# Shaping a minibinder against a Campylobacterales reductase-like protein

Let's start with an arginine. It sat on a target helix, where its charged tip could donate hydrogen bonds and its long stem could support aromatic rings. It belonged to an NADPH-dependent FMN reductase-like domain-containing protein from Campylobacterales, and facing it was a 79-residue minibinder.

The target, possibly one domain of the protein: MKNIAIITASVKKNMQLAHNIQEVVAELEQQSEIIDLVALDLPMYTSIIEDEKGIPQDVKDLAKHLQTFDALIVVSPEYNGSMPPVLNNAIAWVSRVGDDFRAIFNQKFIALASHSGGGGLRGNDAVRAMFSYIGANVLSREIINNYSKEYKKETVVSIVKELVDYSG

The starting binder: GSDDEDDAYYAAYYRYYYRYYAKRYKKAKKAGDKKAMRFYKNDTKYFYNQYYALVNGINADDYEISDKDFKYLISILDV

Computed backbone of the complex, before any changes:
Amino acid sequence: MKNIAIITASVKKNMQLAHNIQEVVAELEQQSEIIDLVALDLPMYTSIIEDEKGIPQDVKDLAKHLQTFDALIVVSPEYNGSMPPVLNNAIAWVSRVGDDFRAIFNQKFIALASHSGGGGLRGNDAVRAMFSYIGANVLSREIINNYSKEYKKETVVSIVKELVDYSG
Amino acid sequence: GSDDEDDAYYAAYYRYYYRYYAKRYKKAKKAGDKKAMRFYKNDTKYFYNQYYALVNGINADDYEISDKDFKYLISILDV
Repeated sequence: MKNIAIITASVKKNMQLAHNIQEVVAELEQQSEIIDLVALDLPMYTSIIEDEKGIPQDVKDLAKHLQTFDALIVVSPEYNGSMPPVLNNAIAWVSRVGDDFRAIFNQKFIALASHSGGGGLRGNDAVRAMFSYIGANVLSREIINNYSKEYKKETVVSIVKELVDYSG
Repeated sequence: GSDDEDDAYYAAYYRYYYRYYAKRYKKAKKAGDKKAMRFYKNDTKYFYNQYYALVNGINADDYEISDKDFKYLISILDV
């Protein structure tokens, strides 16, 4: 039995997609937790804030918590052909915890999902680039839900099965 | 036609990632890491299939690199 973090970086449609994915994880007899980055309300990362106040306890807790999961599913919309600021900010912060910015995500298997008004592909391209740089193994298949491509459970089941297989 | 700027972007993107995963496949093979080899091989094939289909104007669903061509691809990549 694997424990999967479902990381959300927006509200409404992307949170609904996260819940749909969580249902699939449960049907596959695996455990999951939704980690809502919007609700965490982390401060904006700057080197000035880190120098003056250090790393917030919420960031340290998130970094420690993320390391307990066998795999991640990152659910985020596409903003301006890229990822949402809240996702980028959270990863910037947790990468400051400890001596190795790759420590949390190195060799971690990650699947990407998006609900977007546009195509969603460029947003996921940016997310892949970020996680690949910090050492994660990002699955090639993506869960894309947009105006022209509605939610298909069979596809999500197939991708989640693949993620579970690699993480074990 | 297709959006030529979009095609140029994705041609470069797919080419970057099939080469990126191929390099990792070669390292995993040298290390004897079979799980990593399987993962990186699958990602290499995916991004190469996308690249090949795009530059040849065919549907990516209709193309799959053969095992022979995959071995050749790995053999000519300079890592």

That arginine was Arg128. The binder's first helix met it along with the target's Arg122 and Asp125, while the second reached the Asn137 to Ser140 loop, Phe109 and Tyr166.

Every structure and outcome here was computed, and no affinity was measured. In each trial, a script swapped binder residues in the baseline, the best design so far.

## Trial 1: tyrosine 9 to tryptophan, tyrosine 13 to valine, tyrosine 20 to asparagine, arginine 38 to leucine

Predicted affinity was far lower, and no reliable pose emerged. The binder's Tyr9 and Tyr13 had hydrogen-bonded to the target's Asp125, Tyr20 to Ser132's backbone, and Arg38 had paired with Asp165. Perhaps too many polar links went at once.

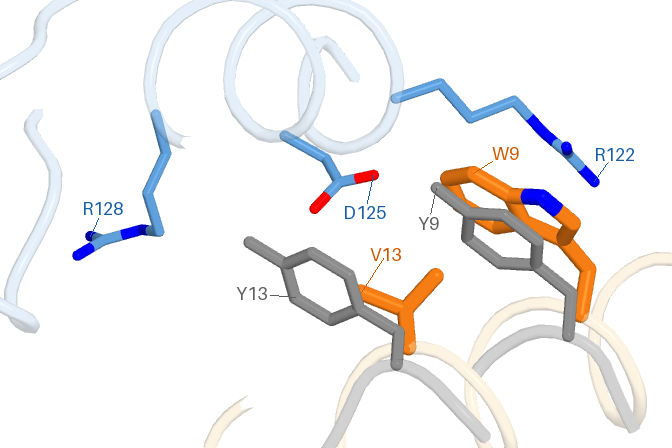
Tyrosine 9 to tryptophan and tyrosine 13 to valine, with old side chains gray, new ones orange, and target Arg122, Asp125 and Arg128 blue. Throughout, dashed lines are the polar contacts of just the one model drawn; only those that persist from model to model count as bonds in the text.

## Trial 2: tyrosine 17 to methionine, phenylalanine 39 to tryptophan, tyrosine 46 to tryptophan, phenylalanine 47 to glutamine

This variant scored far below the baseline and could not be placed confidently. The binder's Phe39 had nestled among the target's Phe109, Asn137, Val138, Leu139 and Tyr166, where tryptophan may have been too bulky. But Arg128 also lost two aromatic partners, Tyr17 and Phe47.

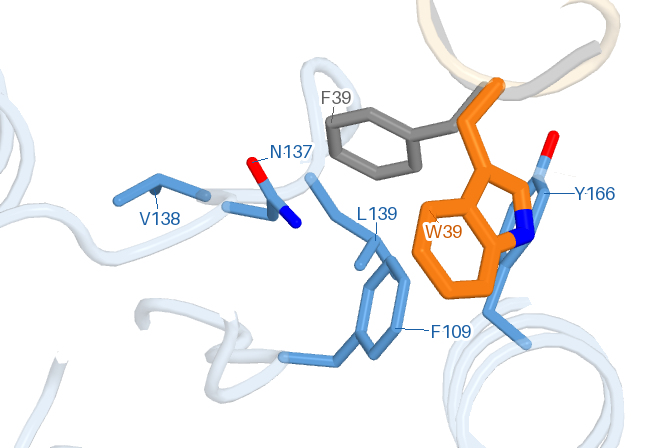
Phenylalanine 39 to tryptophan, overlaid on the earlier pose, among target Phe109, Asn137, Val138, Leu139 and Tyr166.

## Trial 3: tyrosine 9 to histidine, tyrosine 13 to threonine

These swaps were predicted to weaken binding greatly, leaving the pose uncertain. Both replacements could form hydrogen bonds, but probably lacked tyrosine's reach toward the target's Asp125.

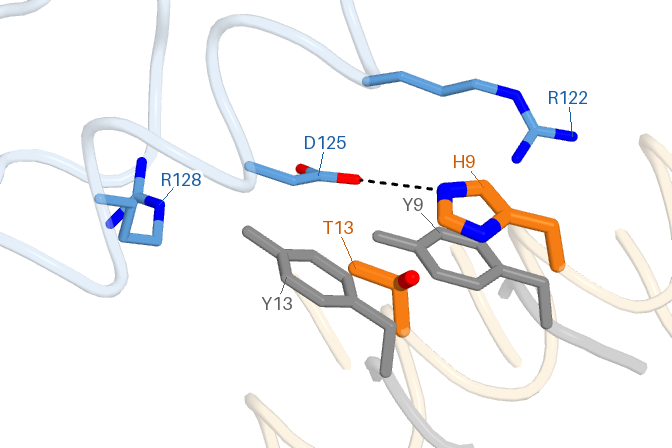
Tyrosine 9 to histidine and tyrosine 13 to threonine, near target Arg122, Asp125 and Arg128.

## Trial 4: aspartate 6 to leucine, tyrosine 9 to phenylalanine, tyrosine 10 to histidine, lysine 35 to arginine

We got a much weaker expected binder, with no dependable pose. Leucine could not replace Asp6's salt bridge to the target's Arg122, and two hydroxyls serving Asp125 vanished. Lys35 had bonded to Tyr166's backbone; whether arginine could was unresolved.

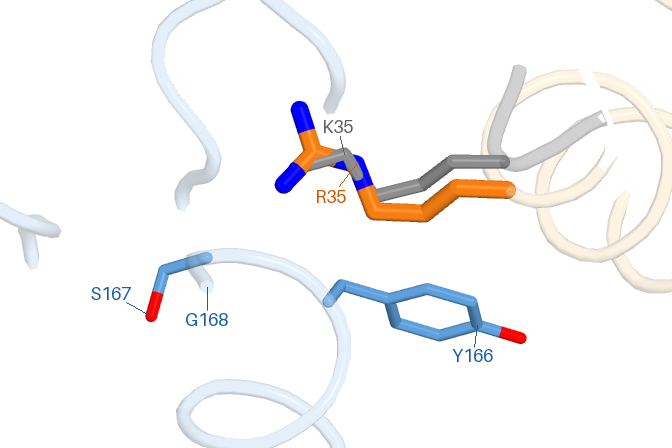
Lysine 35 to arginine, beside target Tyr166, Ser167 and Gly168.

## Trial 5: tyrosine 17 to asparagine, arginine 38 to valine, tyrosine 40 to histidine

Predicted affinity was much lower, with no convincing placement. The old residues had touched the target at Arg128, at Asp165 and Tyr166, and at Asn137, respectively. Shorter side chains may have fallen short at all three spots.

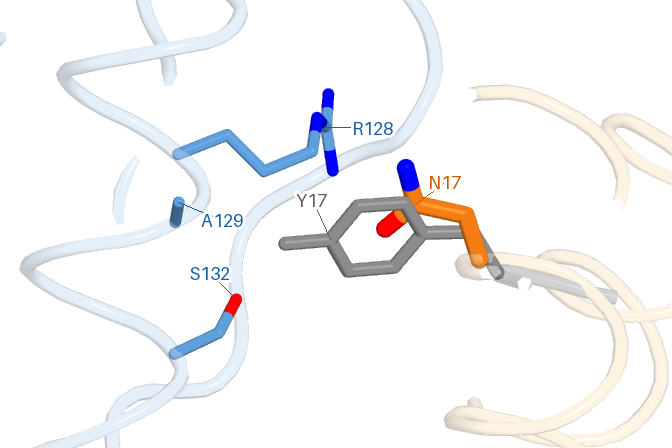
Tyrosine 17 to asparagine, near target Arg128, Ala129 and Ser132.

## Trial 6: aspartate 6 to glutamate, tyrosine 10 to asparagine

The pair scored below the baseline. Glu6 preserved the salt bridge to the target's Arg122, and Asn10 and the binder's Tyr14 settled against Leu121. However, positions 10 and 13 both stopped hydrogen-bonding to Asp125, a plausible cost.

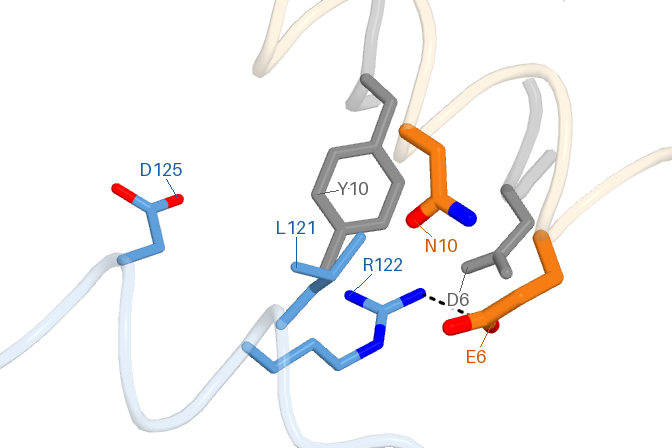
Tyrosine 10 to asparagine and aspartate 6 to glutamate, with target Leu121, Arg122 and Asp125.

## Trial 7: arginine 38 to lysine, aspartate 43 to glutamine

Predicted affinity was essentially unchanged, so the baseline stayed. Lys38 let go of the target's Asp165 and Tyr166, while Gln43 kept its hold on Ser140 and added Val138's backbone and Leu139. Those gains may have offset the losses, which included the binder's Tyr21 bond to Arg128.

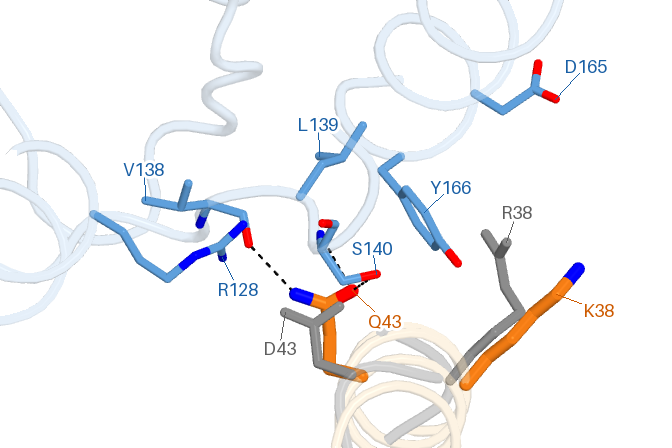
Aspartate 43 to glutamine and arginine 38 to lysine, with target Arg128, Val138 to Ser140, Asp165 and Tyr166.

## Trial 8: tyrosine 17 to tryptophan, asparagine 42 to arginine, tyrosine 46 to aspartate

This combination was predicted to strengthen binding and became the baseline. Where tyrosine had covered only the target's Arg128, tryptophan's broader ring also covered Ala129 and Ser132. Arg42 traded a hydrogen bond with Tyr166 for a salt bridge with Glu162, despite the like-charged Arg141 nearby. Asp46 added a hydrogen bond to Ser140. Any of these could have helped.

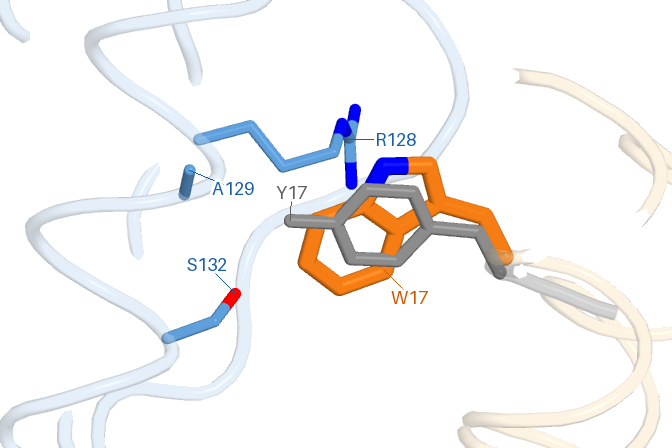
Tyrosine 17 to tryptophan, against target Arg128, Ala129 and Ser132.

## Trial 9: tryptophan 17 to phenylalanine, lysine 35 to tyrosine, arginine 38 to asparagine

The variant scored far below the new baseline, without a trustworthy pose. Position 17's ring shrank, and two long, flexible side chains that had touched the target's Tyr166 were replaced, possibly loosening both binder helices.

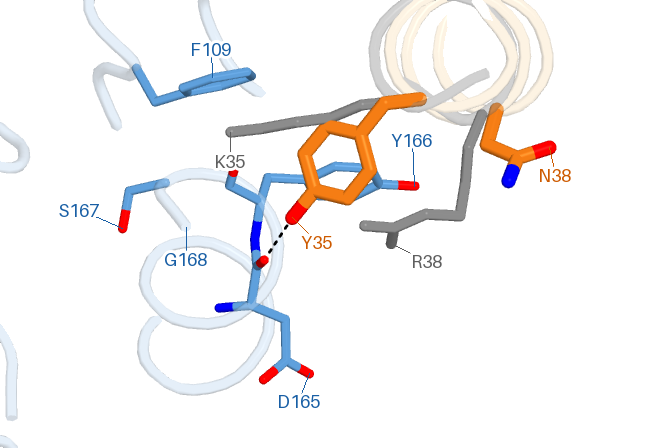
Lysine 35 to tyrosine and arginine 38 to asparagine, near target Phe109 and Asp165 to Gly168.

## Trial 10: tyrosine 13 to leucine, tyrosine 20 to glutamate, tyrosine 21 to lysine

Here we had a far weaker predicted binder. Leu13 rested on the target's Asp125 without bonding to it, and the binder's Tyr9 lost its bond there too. Glu20 found no lasting partner. Lys21 gave up hydrogen bonds to Arg128 and Val138's backbone, and its positive charge probably suited the arginine poorly.

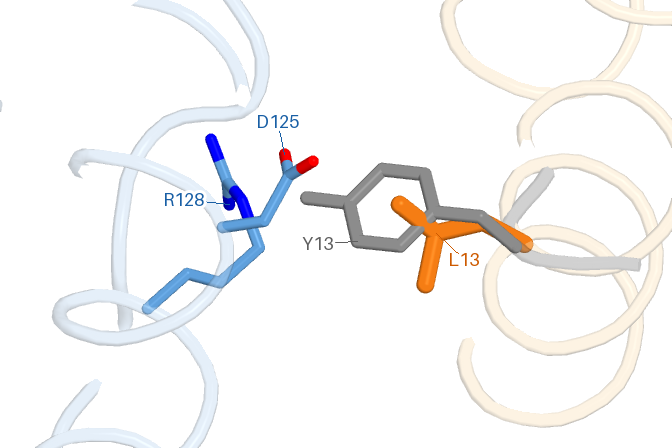
Tyrosine 13 to leucine, beside target Asp125 and Arg128.

## Trial 11: tyrosine 9 to aspartate, tyrosine 10 to glutamine

Predicted affinity was sharply lower. Asp9 formed a salt bridge with the target's Arg122, but the binder's Asp6 lost its own, so the bridge merely changed hands. Gln10 leaned on Leu121. Both tyrosine bonds to Asp125 disappeared, and a new one from Trp17 apparently could not compensate.

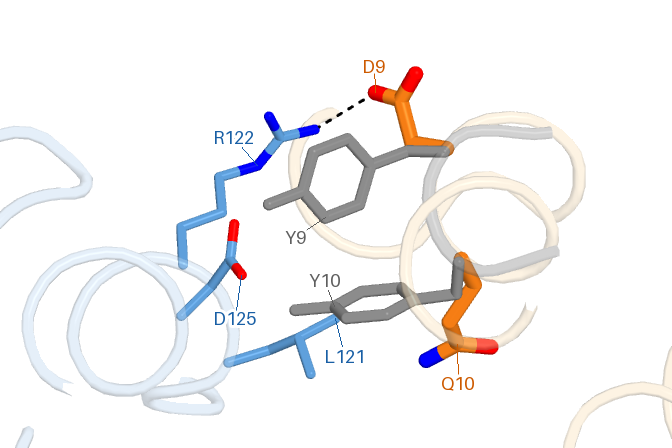
Tyrosine 9 to aspartate and tyrosine 10 to glutamine, with target Leu121, Arg122 and Asp125.

## Trial 12: aspartate 6 to glutamate, tyrosine 10 to methionine, arginine 42 to tryptophan, phenylalanine 47 to leucine

These four were predicted to weaken binding. Glu6 held the target's Arg122 and Met10 met Leu121, but positions 10 and 13 lost their bonds to Asp125. Trp42 contacted Glu162 without charge pairing, and Leu47 kept Ser140 but no longer reached Arg128. The cost could not be assigned to one swap.

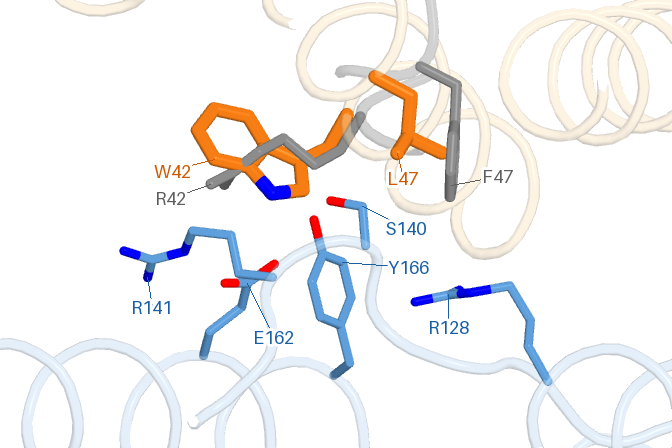
Arginine 42 to tryptophan and phenylalanine 47 to leucine, with target Arg128, Ser140, Arg141, Glu162 and Tyr166.

## Trial 13: aspartate 6 to glutamate, tyrosine 13 to alanine, alanine 36 to methionine, aspartate 43 to glycine

Predicted affinity was higher, and all four swaps were carried forward. Met36 reached the target's Phe109, offering a hydrophobic contact alanine had lacked, and Glu6 retained Arg122. Ala13 only grazed Asp125, but Trp17 now bonded to it, perhaps given room by the smaller neighbor.

There were losses too: Gly43 surrendered the hydrogen bonds to Ser140, Tyr10 released Asp125, and Arg42 left Glu162 to lie against Arg141. The contacts only partly explained the gain.

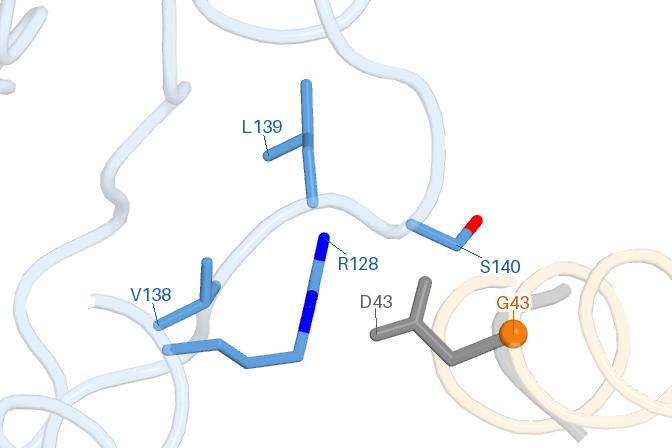
Aspartate 43 to glycine, near target Arg128, Val138, Leu139 and Ser140.

## Trial 14: tryptophan 17 to tyrosine, glycine 43 to serine

The result was expected to be a weaker binder. Tyr17 kept the target's Arg128 but lost Asp125, Ala129 and Ser132, while Ser43, like glycine, hardly brushed Ser140. The smaller ring seemed the likelier cause.

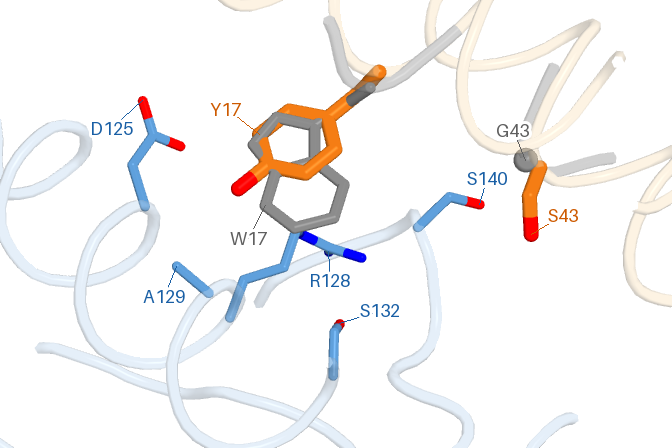
Tryptophan 17 to tyrosine and glycine 43 to serine, with target Asp125, Arg128, Ala129, Ser132 and Ser140.

## Trial 15: tyrosine 10 to alanine, tyrosine 40 to phenylalanine

This pair scored above the baseline and replaced it. Ala10 largely withdrew from the target's Leu121, which the binder's Tyr9 now touched, and Phe40 lacked the hydroxyl that had bonded to Asn137. Tyr9 may have fitted better, but the contacts offered no clear explanation.

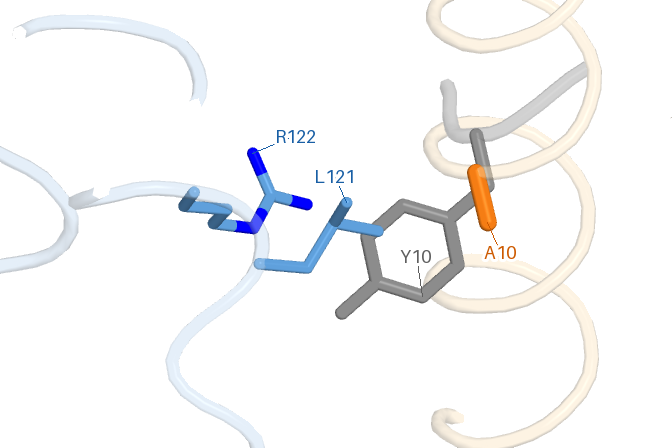
Tyrosine 10 to alanine, near target Leu121 and Arg122.

## Trial 16: serine 2 to leucine, tryptophan 17 to tyrosine

Predicted affinity was lower. Neither residue at position 2 held the target, which pointed toward position 17. Tyrosine kept Asp125 and Arg128 and even bonded to Ala129's backbone, yet lost the packing against Ala129 and Ser132. Ring coverage seemed to matter more than an extra hydrogen bond.

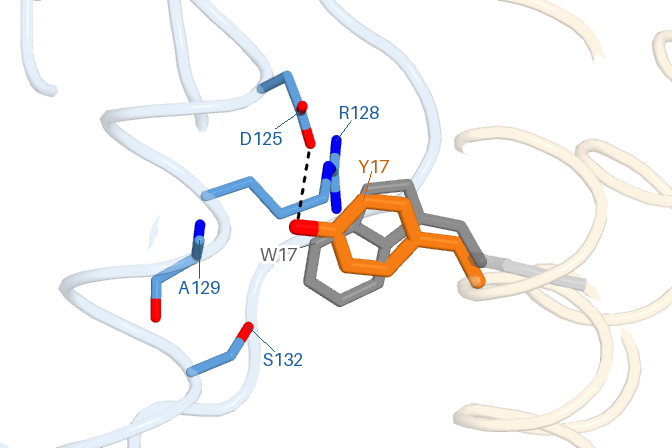
Tryptophan 17 to tyrosine, with target Asp125, Arg128, Ala129 and Ser132.

## What this target wanted

The best design came from trial 15 and included the swaps from trials 8 and 13. It scored far above the start, with a confidently modelled interface.

Its sequence: GSDDEEDAYAAAAYRYWYRYYAKRYKKAKKAGDKKMMRFFKRGTKDFYNQYYALVNGINADDYEISDKDFKYLISILDV

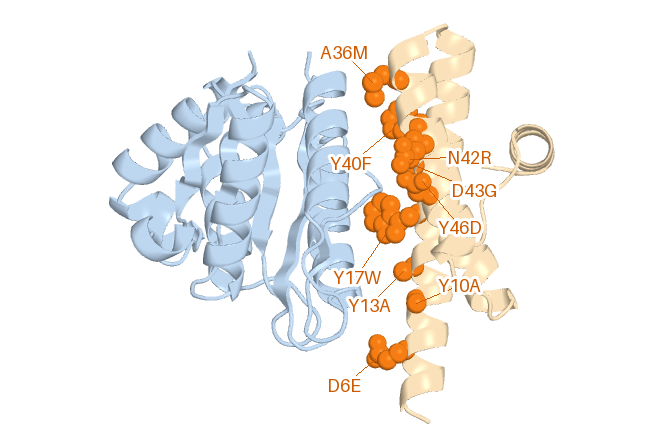
The final complex, target pale blue and binder pale orange, with side chains changed from the start as orange spheres.

So what did the predictions favor? On the binder's first helix, they favored an acid at position 6 for the target's Arg122, Tyr9 for Leu121, Arg122 and Asp125, and Trp17 spanning Asp125, Arg128, Ala129 and Ser132. Tyr21 bridged Arg128 and Val138's backbone. With Trp17 present, alanine sufficed at 10 and 13.

On the second helix, the favored design kept Phe39 between Phe109, the loop and Tyr166, with long side chains, Lys35 and Arg38, along Tyr166. Hydrophobic Met36 met Phe109, Asp46 bonded to Ser140, and aromatic Phe47 lay against Arg128.

Because swaps came in groups, the cautions remained inferences. The predictions argued against replacing Tyr9, shrinking Trp17, leaving Asp125 without a hydrogen-bond donor, or stripping away the aromatic rings around Arg128.